The starting design was a 63-residue minibinder directed at a lipocalin-like domain-containing protein from Cytophagales. It lay with its second and third helices against a helical stretch of the target, while its C-terminal loop reached toward the target's strands.

Target sequence: MLEKFKYILLVILVITLASCESKSKKLEGKWIGKSLSSPILEKNIKSFPKSVADVVRKQQDSTIQLKVDSMYVEFEIKNYEGTKGILYTNVYTTKEVVLWQYLEEESQIRLYEPDKKDRYWNVLEFIDESLIVEMNDGENNWKMSFVRDKTINKDLKLTQK

Starting binder sequence: MSELEKLAKKLEEEVKKEKGKEAVDYLKEAFSLIREEYKDASEDEQIKKVRLAAKSFFLDLGR

Structure prediction before any mutation:
Amino acid sequence: MLEKFKYILLVILVITLASCESKSKKLEGKWIGKSLSSPILEKNIKSFPKSVADVVRKQQDSTIQLKVDSMYVEFEIKNYEGTKGILYTNVYTTKEVVLWQYLEEESQIRLYEPDKKDRYWNVLEFIDESLIVEMNDGENNWKMSFVRDKTINKDLKLTQK
Amino acid sequence: MSELEKLAKKLEEEVKKEKGKEAVDYLKEAFSLIREEYKDASEDEQIKKVRLAAKSFFLDLGR
């Protein structure tokens, strides 16, 4: 009786510890760019007469598509709760490797390195297949959409057979 | 060469370096349309519109 009670308490403890996982655990893996926008870019285009606006928009859409086509984020988790780890991305410039932390109350992803200014992404939407974040860089308020890259995991399963 | 022409050449060179020839062609088209649409405006106003149009050719996240 006493030994069975101890095992029941251990099982409850394990279940309780597992239930402390953050939703950010589902960030793990690679996400590829889907769309990129900024309200300031739209405002600037709309400030022109239609003839100018049409040409400017055509080039801006091409530039955005080239960025989106290469854009990625990849999250590795390094703690039990699934709230911290390593982020691989090319959103800002070229390839970079930084630390990330999910701030549950703020619904933010903190990007940081020792002795460097923190950067923050506001999570606007996060479901299994879609990640939408907002990033303010001082001039623009960028809305960045990503979709989960599932092809790598599917290929690994096939090669393991 | 006017201030506007100096600016246009500078921006075209920057776009060519960063984005390639097709982007330069779009930029030149935008500049031509700006000169026509704002032909009665001051050179300073035309310069502002040229700078604004060129700005949309660059994406610089995380400045």

From helix 2 of the binder, Y26, E29, L33, I34, E37 and Y38 covered a surface running from target P49 to Q59. From helix 3, K49 and L52 rested on target F48, K55 paired with target E139, and F57 lay against target Q59. In the binder's loop, L59 and L61 gathered around target W142. All structures and effects on binding described here came from computational prediction, and none was measured.

The first round tried L52R, and predicted binding was sharply reduced. The leucine had packed against target N44 and F48, whereas the arginine lay against S47 and F48. Elsewhere, binder K55 lost its salt bridge and L59 parted from target T63. A long, charged side chain probably made a poor substitute for a compact hydrophobic one beside the aromatic ring.

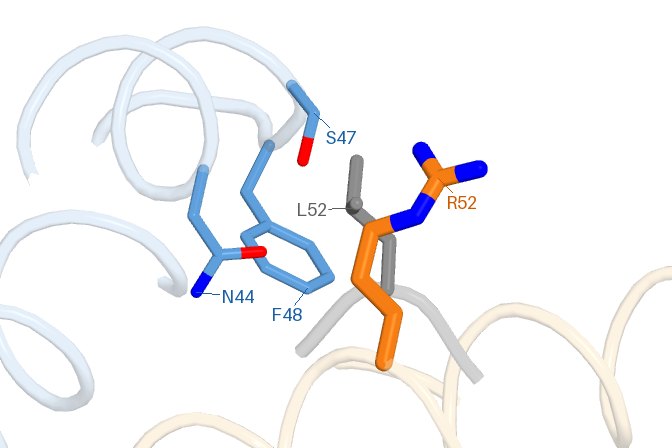
L52R beside target N44, S47 and F48, with the old side chain in gray, the new one in orange and target residues in blue. Each close-up shows one of several predicted models, with close polar atoms joined by dashes; some don't hold up in repeat predictions, and the text doesn't count them.

With A53V, predicted binding was reduced. The alanine had only grazed target F48 and V56, and the valine packed against both. The extra contact did not pay, perhaps because a β-branched residue is less comfortable in a helix or because space here was tight.

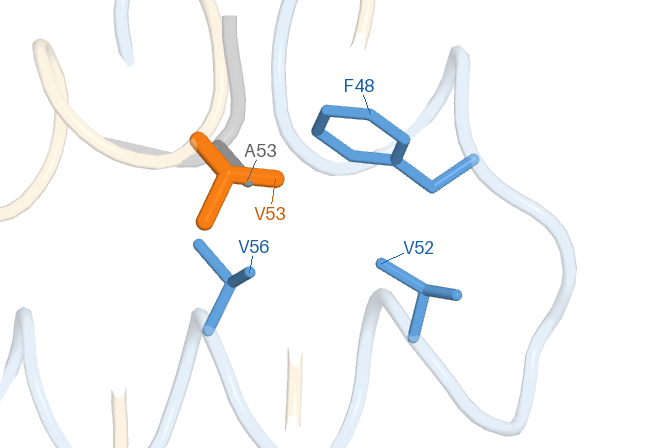
A53V with target F48, V52 and V56.

Y26R improved predicted binding and became the current lead. Like the tyrosine, the arginine packed along target K58 and Q59, but it also hydrogen-bonded to Q59. That bond plausibly outweighed the cost of bringing a positive charge close to K58.

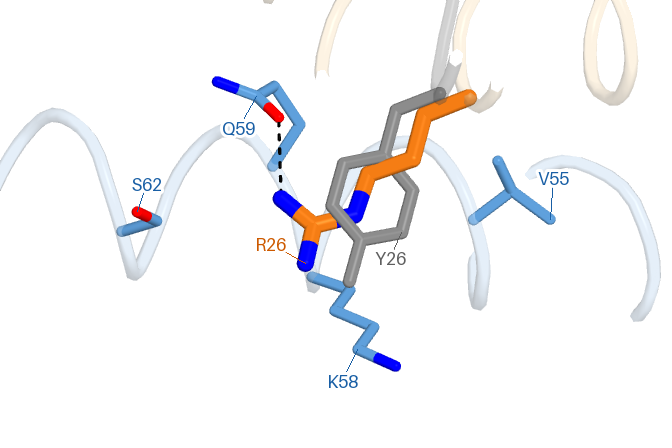
Y26R with target V55, K58, Q59 and S62.

On that background, E29S left predicted binding essentially unchanged and was not kept. The glutamate had rested on target V55, which the shorter serine hardly reached. Binder S56 gained contact with target Q60, while A53 drew away from target F48. Neither the length nor the charge of the glutamate seemed essential.

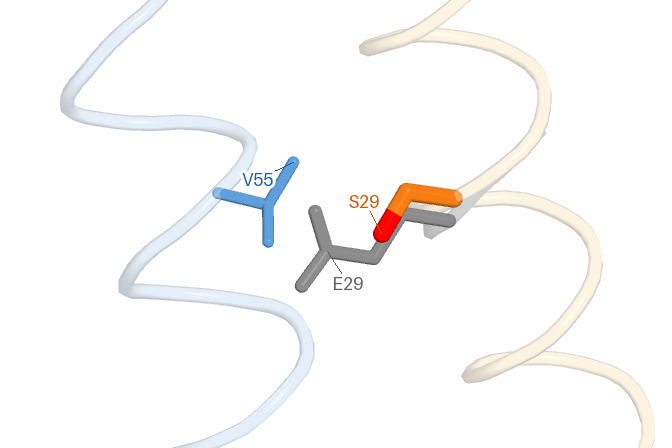
E29S next to target V55.

Next came L61P, which improved predicted binding and joined Y26R in the current lead. In the preceding lead the leucine touched target L36 and W142; the proline kept both and added K67 and M135. Binder S56 now packed against and hydrogen-bonded to target N44, and the backbone of F57 bonded to target T63. Binder R26 moved clear of the charge on target K58, although L52 lost target N44 and L59 lost T63. Proline restricts the backbone, so it may have settled the loop into a shape that fitted this largely hydrophobic patch.

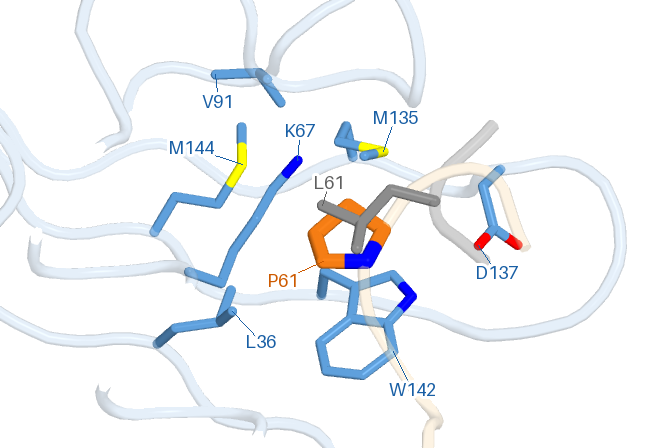
L61P among target L36, K67, V91, M135, D137, W142 and M144.

Predicted binding was reduced by K49Q. The lysine had packed against target F48, but the glutamine made only glancing contact, and binder R63 also came off target T93. Lysine's longer run of methylenes probably covered the ring better.

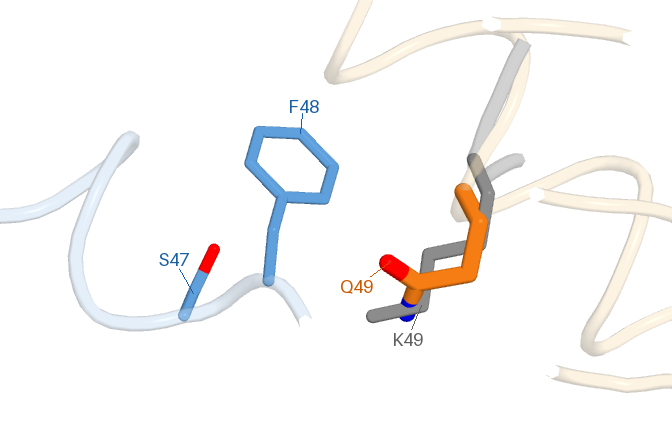
K49Q with target S47 and F48.

R63Q, at the binder's C-terminus, reduced predicted binding. The arginine had leaned on target T93, while the glutamine merely brushed D137. Binder F57 lost its packing on target V56 and its backbone hydrogen bond to T63, and F58 left target Q59. These losses at the end of helix 3 may have mattered more than the terminal contact itself.

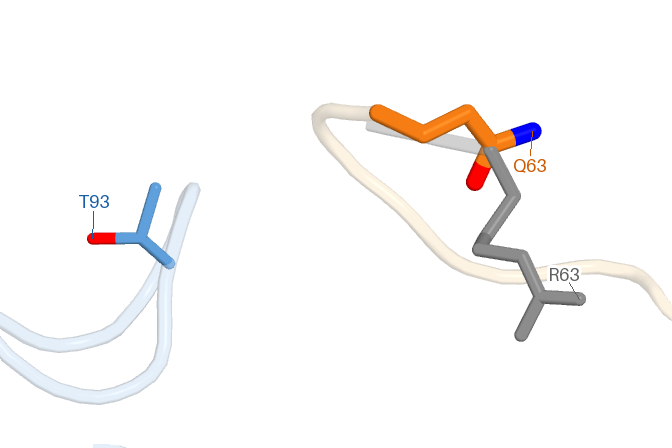
R63Q near target T93.

The following round tested F57M, and predicted binding was improved, making Y26R/F57M/L61P the current lead. Methionine kept the phenylalanine's packing on target V56 and Q59 and the backbone bond to T63, while binder L59 lost target L41 and R63 lost T93. The contacts did not account for the gain, though a flexible chain may have fitted more easily than a rigid ring.

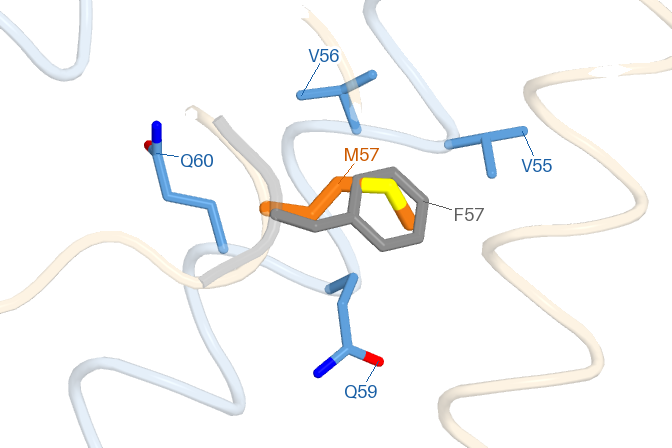
F57M with target V55, V56, Q59 and Q60.

A30Y greatly reduced predicted binding. The alanine had sat just within reach of target V55, and with tyrosine the complex could not be modelled with confidence, so there were no new contacts to interpret. Most likely the ring had no room where the helices met.

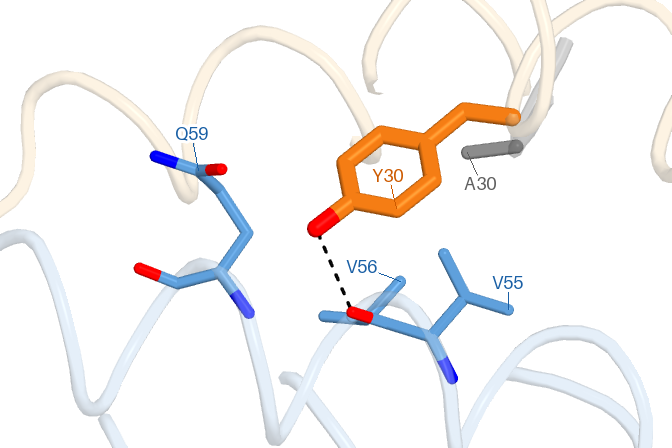
A30Y with target V55, V56 and Q59.

When M57L was tried, predicted binding was reduced. Leucine retained the packing on target V56 and Q59 and the backbone bond to T63. Binder R26 even gained contact with target V55, and K49 bonded to the backbone of target S47. The contacts left the decline unexplained, but hydrophobicity alone was evidently not enough, and methionine's unbranched shape may have counted.

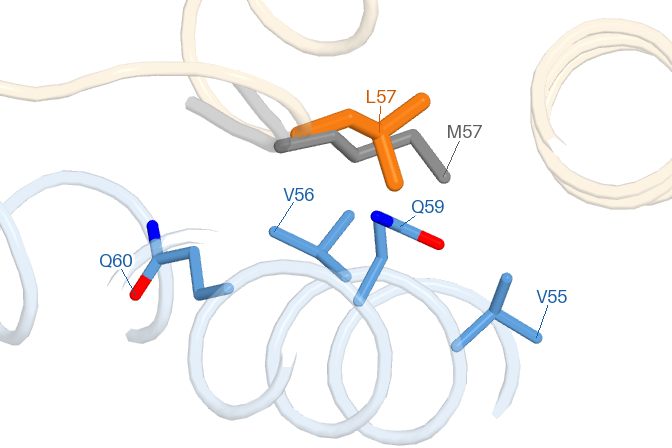
M57L with target V55, V56, Q59 and Q60.

Under I34W, predicted binding was reduced by a wide margin. The isoleucine had packed on target V52; the tryptophan reached F48 as well, while binder K49 lost its hold on that ring. The bulky indole appeared to crowd the site and displace a useful neighbor.

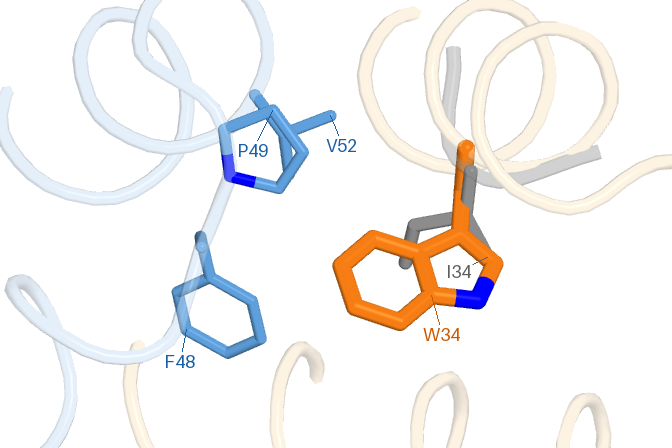
I34W with target F48, P49 and V52.

The mutation M57N reduced predicted binding. Asparagine kept the methionine's contact with target Q59 and backbone bond to T63, and added a hydrogen bond to Q59, but it no longer packed on V56. Binder S56 lost its bonds to target N44 and Q60, and A53 left target F48. New contacts from binder A30, K49 and S56, to target V55, S47 and Q59 respectively, did not compensate. A short polar group seemed a poor exchange for nonpolar cover over the valine.

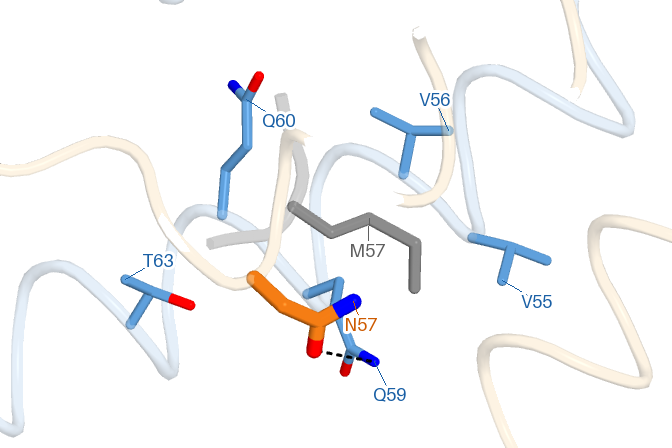
M57N with target V55, V56, Q59, Q60 and T63.

R63E made no appreciable difference to predicted binding and was set aside. In the current lead the arginine only skimmed target Y92 and D137, and the glutamate had no lasting partner. Tolerance of a charge reversal suggested that the terminus contributed little by this stage, unlike in the earlier lead used for R63Q, where it still reached target T93.

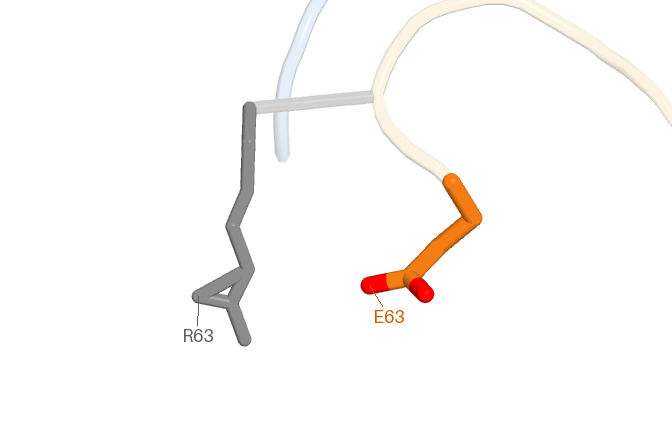
R63E, with the old binder superposed on the new pose and no target residue near enough to be drawn.

With F58I, predicted binding was reduced. The phenylalanine had packed on target Q59, and the isoleucine made no consistent contact. Binder L59 shifted from target I40 to L41 and I64, S56 lost its bond to target N44, and D60 left target K67. The ring may have both reached the target and helped position the loop that followed it.

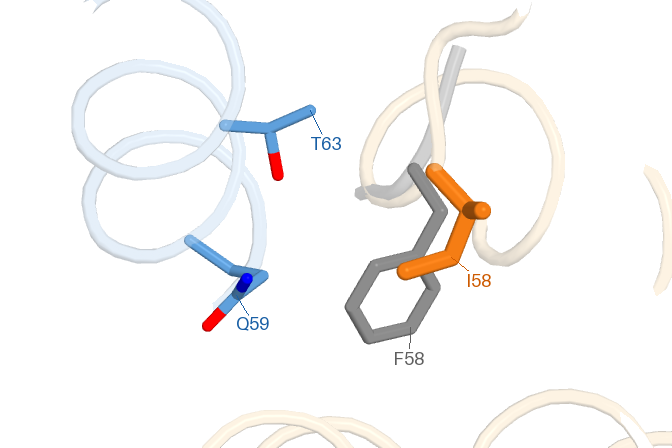
F58I with target Q59 and T63.

After K55E, predicted binding was about the same, and the lysine stayed. Its salt bridge to target E139 disappeared, and the glutamate found no stable replacement. The pair was probably worth little, as is common for solvent-exposed salt bridges, which also made its loss an unlikely explanation for the L52R result.

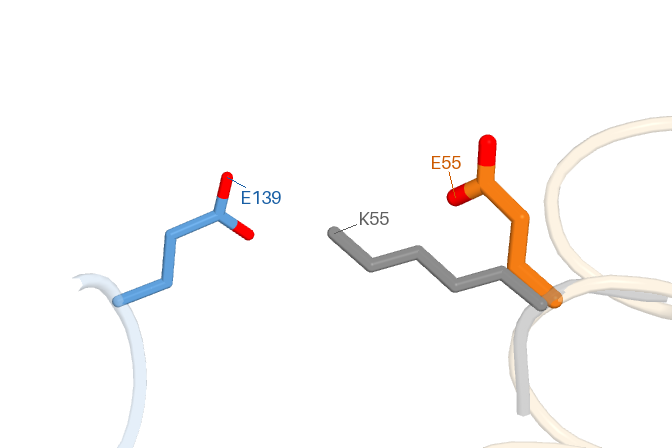
K55E and target E139.

L59P left predicted binding effectively unchanged and was not adopted. The leucine had packed on target I40 and W142, while the proline touched L41, Q60, T63, I64 and W142. Binder R63 regained target T93, but S56 lost its bond to target N44, D60 left target K67 and P61 left target M135. The gains and losses appeared to cancel.

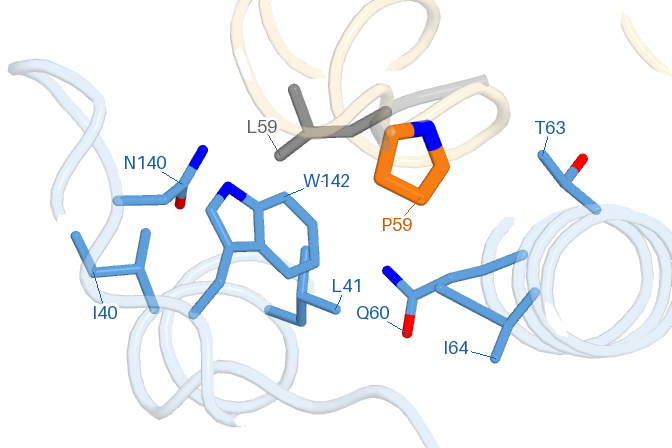
L59P among target I40, L41, Q60, T63, I64, N140 and W142.

For L59R, predicted binding was largely unchanged, and the current lead stood. The arginine traded the leucine's contact with target I40 for L41 and stayed on W142, while binder S56 lost its bond to target N44. Leucine, proline and arginine all offered aliphatic carbon to the tryptophan, which may have been the main requirement here.

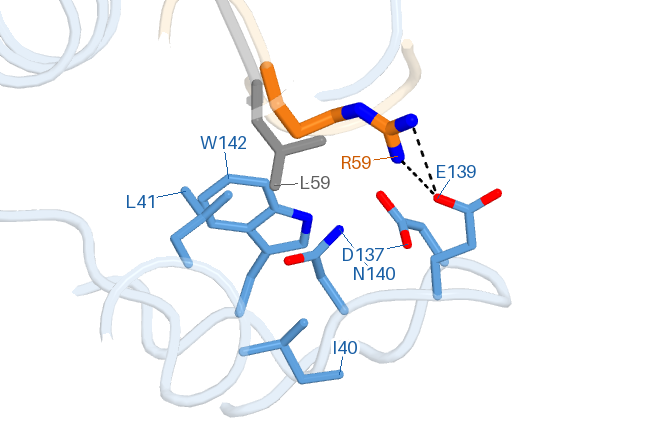
L59R among target I40, L41, D137, E139, N140 and W142.

The best design overall was Y26R/F57M/L61P. Its interface was modelled with confidence, and its predicted binding was much improved over the start.

Final binder sequence: MSELEKLAKKLEEEVKKEKGKEAVDRLKEAFSLIREEYKDASEDEQIKKVRLAAKSMFLDPGR

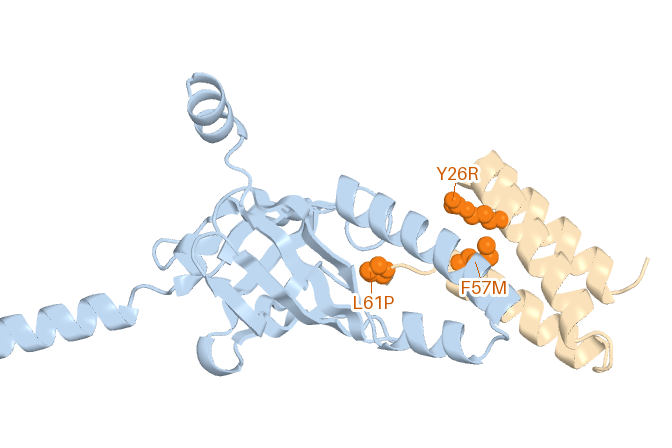
The whole final complex, with the target in pale blue, the binder in pale orange and the side chains that differ from the start as orange spheres.

Taken together, the predictions favored a binder that covered target F48, V52 and V56 closely without crowding them. On the binder, that meant lysine over glutamine at 49, leucine over arginine at 52, isoleucine over tryptophan at 34, and small alanines at 30 and 53. Around target Q59, they favored a hydrogen-bonding arginine at binder position 26, an aromatic ring at 58, and a flexible methionine at 57 in preference to phenylalanine, leucine or asparagine. At the target patch formed by L36, M135 and W142, they favored proline at binder position 61. Binder L33, E37 and Y38 kept their place over target P49, S51 and V52 but were never varied.

Binder positions 29, 55 and 59 tolerated the replacements tried, while 63 gave mixed results. The mutations most strongly disfavored in the predictions put a large aromatic at binder position 30 or 34, or a long charged side chain at 52. Added contacts were not enough in themselves to improve predicted binding.